Recognition of a mixed charged and apolar surface on arsenate reductase

A surface that mixes hydrocarbon with exposed charge poses two problems: a binder must cover the apolar groups closely, and it must compensate the charged groups for the water they lose. Bacterial arsenate reductase offered a nanobody such a site, along a helix and its neighbouring strand.

Target sequence: MTVSILHNPRCSKSRATLALLDEHDVKVDVILYLEDTPSVDELKSIISKLGIEAHELIRFNESVAGDLGIKTTDERSQQEWIELMVNNPILIERPVVISSDKAAIGRPPENVLDII

Starting nanobody: EVQLVESGGGVVQPGGSLRLSCAASGFTFSENFMSWVRQAPGKGPEWVSSILRREGQALYADSVKGRFTISRDNSKNTLYLQMNSLRPEDTALYYCARDPSSPSGTYFDYSSQGTLVTVSS

Structure prediction before any mutation:
Amino acid sequence: MTVSILHNPRCSKSRATLALLDEHDVKVDVILYLEDTPSVDELKSIISKLGIEAHELIRFNESVAGDLGIKTTDERSQQEWIELMVNNPILIERPVVISSDKAAIGRPPENVLDII
Amino acid sequence: EVQLVESGGGVVQPGGSLRLSCAASGFTFSENFMSWVRQAPGKGPEWVSSILRREGQALYADSVKGRFTISRDNSKNTLYLQMNSLRPEDTALYYCARDPSSPSGTYFDYSSQGTLVTVSS
């Protein structure tokens, strides 16, 4: 079984999640999303697999969110939120683990065990 | 007790190479996801590279891709960092670290003094 992970090595939960997948003998395609950001279509697919709204994937406490003037109460389309994340990948919540038909946010890291 | 002992640092000119080693003891080295972290004077820790226990998959910070190579020798309980095309920006104290899979883990598990790399003319 192979999964993908949107990984940030500076984030302790992202590292713990990757280590957990490795311990369970799961083959992992590691995507350093700050350098190799998903396309709009790829992020749409991930959000659909997560079963959430696009804005729920955004880290609104990042300084970039303040610089952009965005808030949790903003009324934007799904497409607009996705484009913001693609253009400002630091806004994307991490880690995200993606299988063929499901995804999970590794917060806590153990959440990803439900999809492997 | 867990021990991580770094070596191989030194003074080199820009464009030079060094190979860092990290001798590990007190835990099952082959079962651990391992990393290199560096800290330049007056700055916080910066992740450099990691290597997974299975498959040996390596990950690199963008700043070192193509120049640094992480590797491990599980028979010698040793982690390596081959550093080529060194730049003054690479000057830092380098640590190896064990990355636990603990759900509550919020830090690299550092247990060493590190090894100093100085890149200058």

All structures and binding changes described here were computed by prediction, not measured. Numbering is sequential along each chain and follows no antibody scheme.

Initially, the binder's F33, L52, L59 and W47 covered a patch that included target P9, L18, A19 and V30. Around it, binder R53 formed salt bridges with target D22 and D25, binder D99 paired with target R15, and binder S101 hydrogen-bonded to target E23. Each trial modified the best design so far, called the parent.

Trial 1 combined S101L, P103Y and Y107L in the third binding loop, CDR3, and the variant was predicted to associate less readily than the parent. Leucine could not reproduce the serine's hydrogen bond to target E23, but no reliable complex emerged to show which replacement mattered.

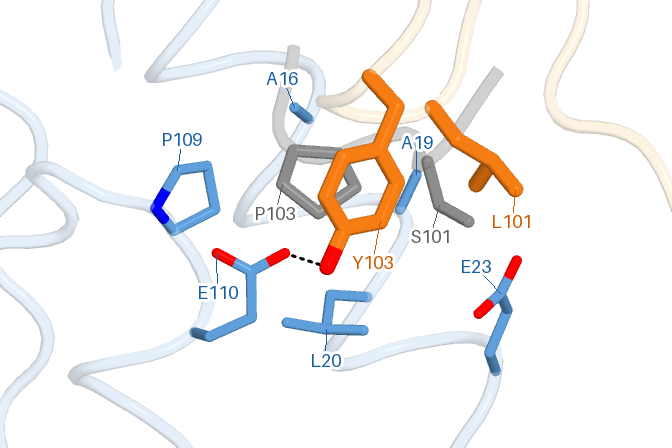
S101L and P103Y near target A16, A19, L20 and E23, with old side chains gray, new ones orange and target residues blue. Each close-up shows one of several predicted models, with close polar atoms joined by dashes; a bond that most other predictions lack is treated as absent in the text.

Trial 2 made P100T, also in CDR3, and the variant was expected to bind more tightly. Like proline, threonine only grazed the target helix, but binder R54 and Y107 gained hydrogen bonds to the target backbone at D25 and P9, respectively. Removing the proline ring may have let the loops settle differently. This design became the parent.

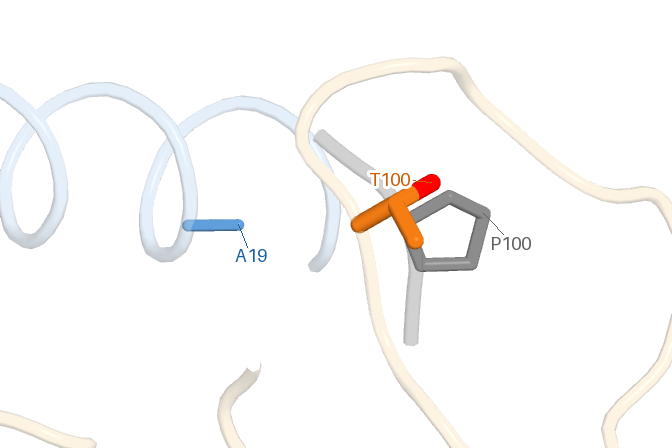
P100T beside target A19.

In trial 3, T106D and Y107G decreased the predicted affinity. The tyrosine had rested on target R15 and bonded to P9, whereas glycine offered only a backbone hydrogen bond to R15. The aspartate found no lasting partner, and binder R53 lost its salt bridge to target D22.

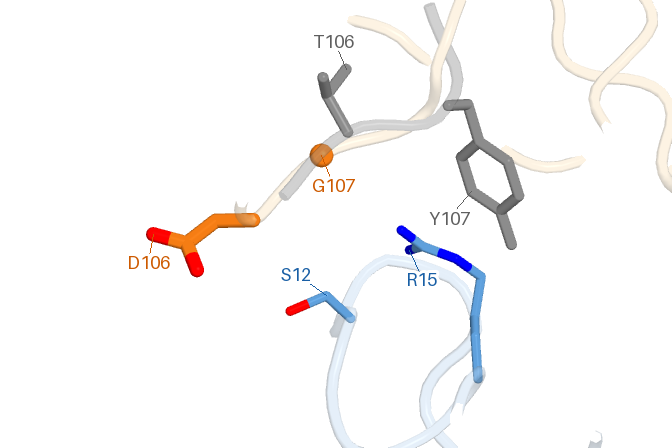
Y107G and T106D near target S12 and R15, with the old binder superposed on the new pose.

The replacements of trial 4, R54H, T100Y and S104V, appeared detrimental to modelled binding. In CDR2, R54 had hydrogen-bonded to target D22 and D25 and lain against K27. None of the new residues kept a steady contact, and binder S101 also lost its hold on target L20 and E23.

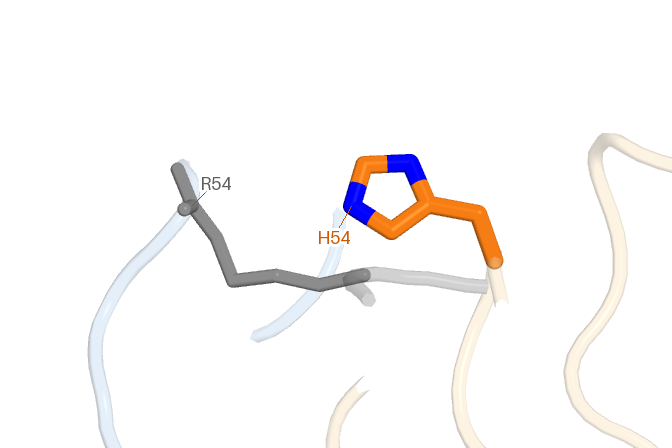
R54H, with the old binder superposed on the new pose and no target residue near enough to draw.

Trial 5 altered the strand following CDR2 by L59W, and the predicted grip was greatly loosened. Leucine had lain against target V30, while the tryptophan variant could not be placed with confidence. The indole was probably too bulky for this position.

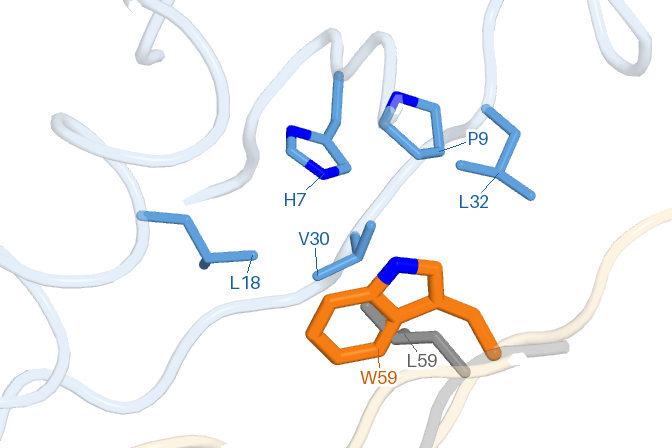
L59W among target H7, P9, L18, V30 and L32.

When trial 6 introduced L52F, L59V and T100N, computed binding went down. Phenylalanine extended the leucine's contacts from target L18 and D22 to V28 and V30, and valine still met V30. However, binder P103 left target A16, and binder Y107 left target P9 and R15. These losses in CDR3 may have outweighed the added packing.

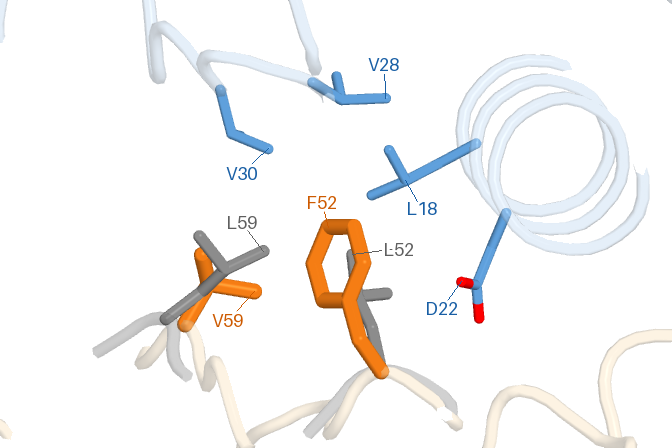
L52F and L59V with target L18, D22, V28 and V30.

Trial 7 brought together F33N, R53L and P103G, giving a variant predicted to associate far less readily. A polar amide replaced the CDR1 ring that had covered target L18 and A19, and a hydrocarbon replaced the arginine that had paired with target D22 and D25. Either mismatch could have contributed, although no dependable pose was obtained.

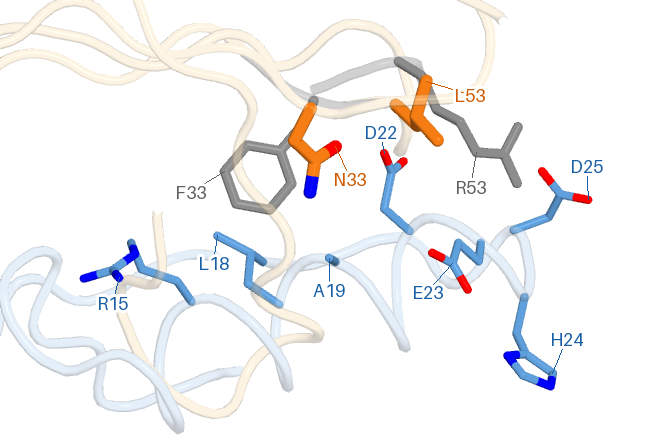
R53L and F33N, superposed on the earlier pose, near target L18, A19, D22, E23 and D25.

The L59Y, S101V and S104H variant of trial 8 was expected to bind much less tightly. Tyrosine reached beyond target V30 to L18 and L32 and hydrogen-bonded to H7. Yet valine gave up the bond to target E23, and binder R53, R54 and Q57 lost hydrogen bonds to target D22, D25 and V28. The larger ring may have won its contacts by displacing CDR2.

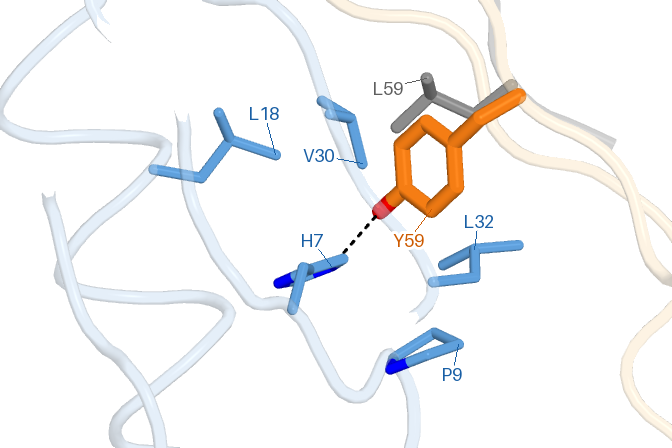
L59Y among target H7, P9, L18, V30 and L32.

In trial 9, Q57D, L59I and S101D sharply decreased the predicted affinity and left the pose uncertain. The glutamine had bonded to the backbone of target V28, and the serine to E23. Adding carboxylates near an already acidic surface was a plausible cause, though the isoleucine could not be excluded.

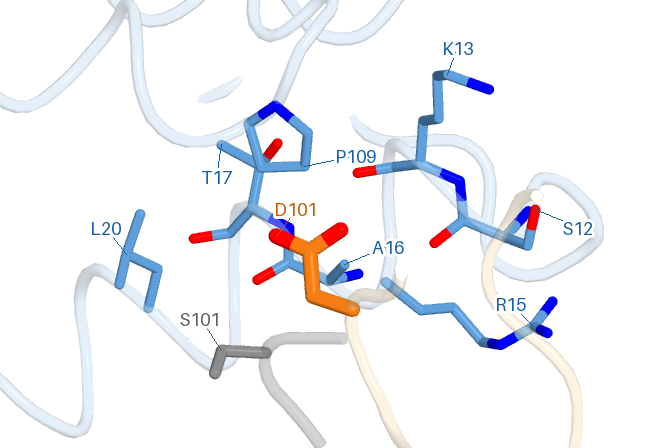
S101D, superposed on the earlier pose, near target K13, R15, A16 and L20.

Trial 10, comprising T100P, P103A and T106P, appeared strongly detrimental to modelled binding. P103 had contacted target K13 and A16, whereas alanine only brushed A16. With proline restored at 100, binder Y107 lost the bond to target P9 gained in trial 2, consistent with an effect on loop shape.

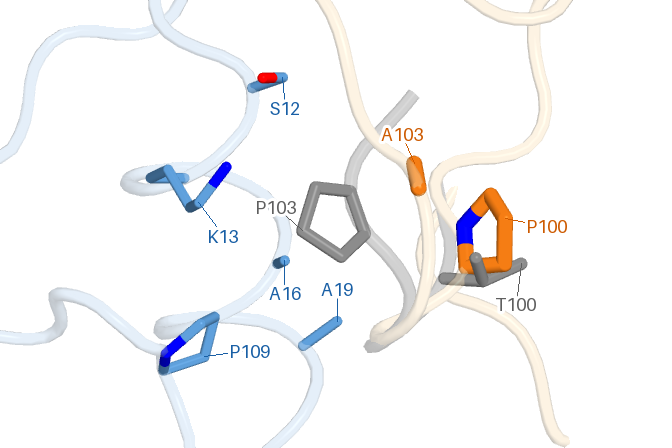
P103A and T100P near target S12, K13, A16 and A19.

Trial 11 altered the binder by S101L alone, and its predicted grip was much weakened, with no trustworthy pose. Serine had fitted against target L20 while bonding to E23. Leucine, larger and lacking a hydroxyl, presumably suited neither the space nor the neighbouring charge.

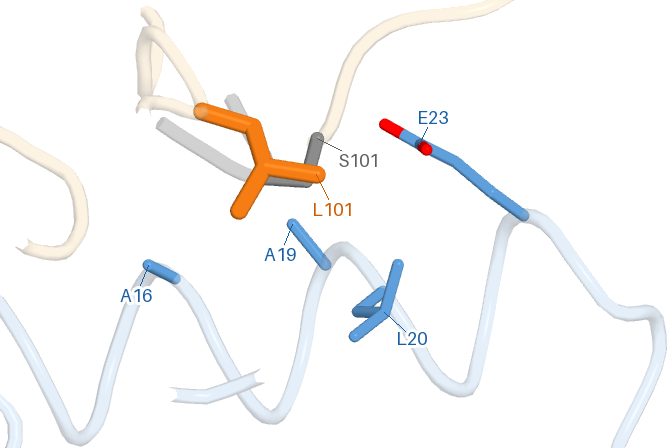
S101L, superposed on the earlier pose, beside target A16, A19, L20 and E23.

With S101K in trial 12, computed binding fell. Lysine kept contact with target L20 and formed a salt bridge with E23, but binder R53 lost its bridge to target D22, and binder P103 left target A16. Accommodating the long side chain apparently cost more than the complementary charge returned.

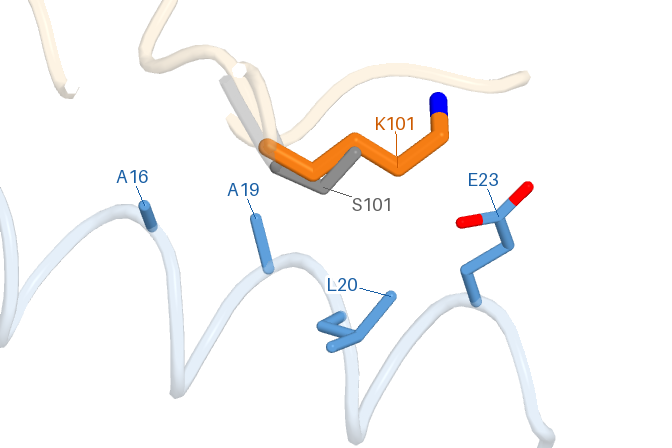
S101K beside target A16, A19, L20 and E23.

Trial 13 combined D99S, P103A and T106D, and the variant was predicted to associate more readily than the parent. Binder position 99 surrendered its salt bridge to target R15, D106 gained a backbone hydrogen bond to that arginine, and A103 made only glancing contacts. This exchange did not clearly explain the improvement. All three replacements were carried forward.

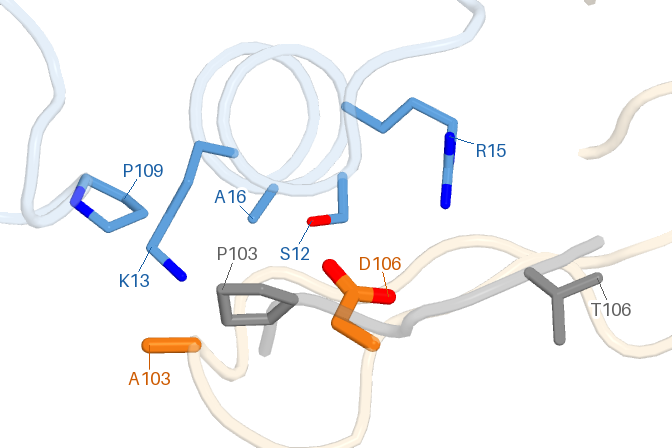
P103A and T106D near target S12, K13, R15, A16 and P109.

The L59T and S99D variant of trial 14 was expected to bind far less tightly, and its placement was unresolved. Threonine put a hydroxyl where leucine had met the apolar target V30, which may have been costly. The returning aspartate, replacing a serine that had skimmed target R15 and A19, may also have contributed.

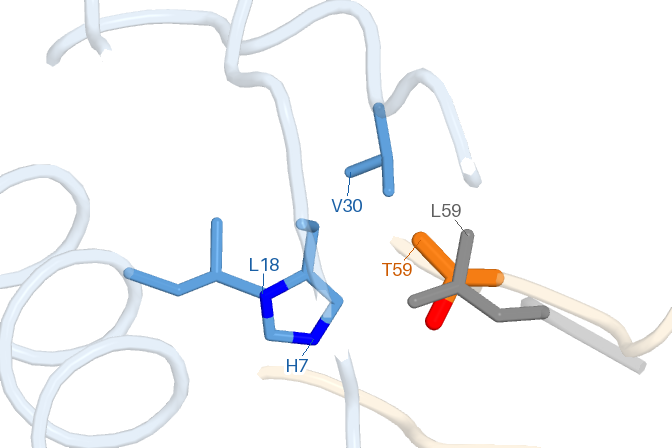
L59T near target H7, L18 and V30.

In trial 15, Y107R left the predicted affinity essentially unchanged. Tyrosine's contact with target S12 gave way to a backbone hydrogen bond with R15, seemingly an even trade. The parent was retained.

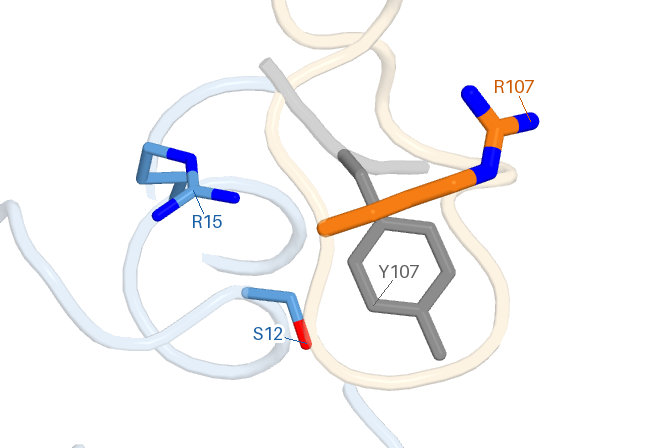
Y107R beside target S12 and R15.

Trial 16, comprising F33I, Q57G and L59K, appeared highly detrimental to modelled binding and yielded no credible complex. Glycine removed the side chain that had bonded to target V28, and lysine brought charge to the position facing V30. Their effects could not be separated from that of losing the ring over target L18 and A19.

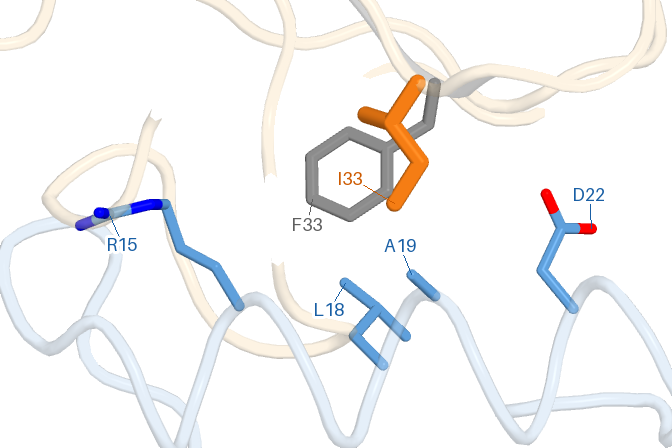
F33I, superposed on the earlier pose, near target R15, L18, A19 and D22.

Trial 17 altered the binder by L52V, S102L and Y107V, and the predicted grip was greatly loosened. L52 had reached target L18 and D22, and binder Y107 had touched target S12. The shorter valines may have fallen short of these partners, but the pose was too uncertain to tell.

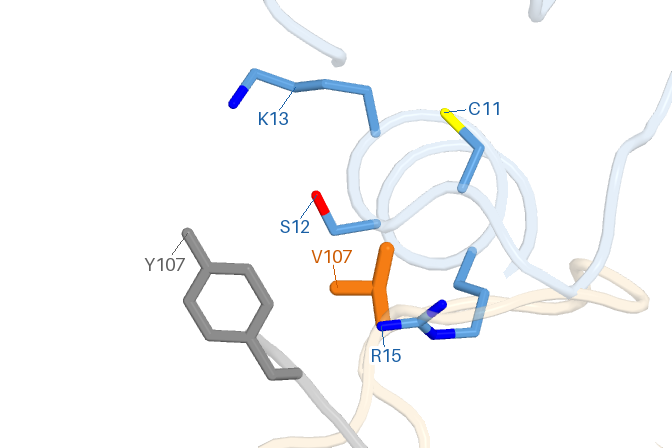
Y107V, superposed on the earlier pose, near target C11, S12, K13 and R15.

When trial 18 introduced F33I and L59V, computed binding went up. Isoleucine still covered target L18 and A19 while exchanging R15 for D22, and valine met L32 as well as V30. Binder P45 also gained a backbone hydrogen bond to target R10. Each replacement had earlier belonged to a losing set, but together these smaller apolar side chains may have allowed closer seating. Both were kept.

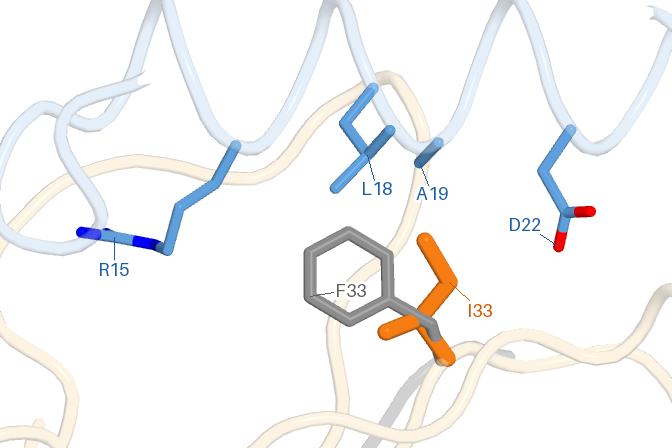
F33I with target R15, L18, A19 and D22.

Trial 19 paired L52N with R54Q, and the variant was predicted to associate far less readily, with no well-defined pose. The leucine had covered target L18 and D22, and the arginine had lain along K27. Placing an amide against the apolar patch was a likely penalty, although neither replacement was tested alone.

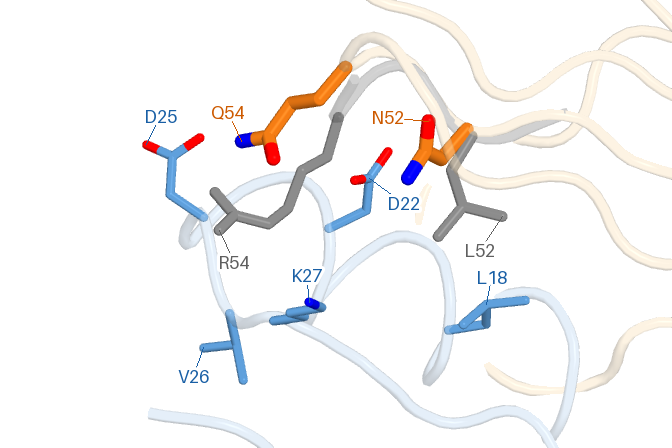
R54Q and L52N, superposed on the earlier pose, near target L18, D22, D25 and K27.

The best design was that of trial 18, carrying F33I, L59V, D99S, P100T, P103A and T106D. It had a confidently modelled interface and was predicted to bind far better than the starting nanobody.

Final sequence: EVQLVESGGGVVQPGGSLRLSCAASGFTFSENIMSWVRQAPGKGPEWVSSILRREGQAVYADSVKGRFTISRDNSKNTLYLQMNSLRPEDTALYYCARSTSSASGDYFDYSSQGTLVTVSS

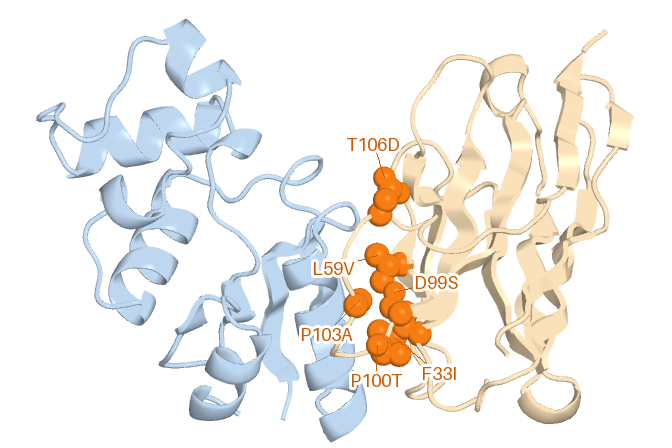
The final complex, with the target pale blue, the binder pale orange and side chains that differ from the start as orange spheres.

The predictions favored a binder centre of moderately sized aliphatic residues: I33 and L52 over target L18 and its helical neighbours, and V59 against target V30 and L32, flanked by binder W47 on target P9. Around this centre they favored binder R53 facing target D22 and D25, R54 along target K27, Q57 bonding to the backbone of target V28, and a small hydroxyl at 101 for target E23. In CDR3, threonine was preferred to proline at 100, position 107 accepted tyrosine or arginine, and the salt bridge from 99 was dispensable in the combination tested.

The predictions argued most directly against tryptophan at binder position 59 and leucine or lysine at 101. Less directly, from combined replacements, they argued against polar or charged groups at 33, 52 and 59. Additional local contacts were not favored when established ones were lost elsewhere in the interface.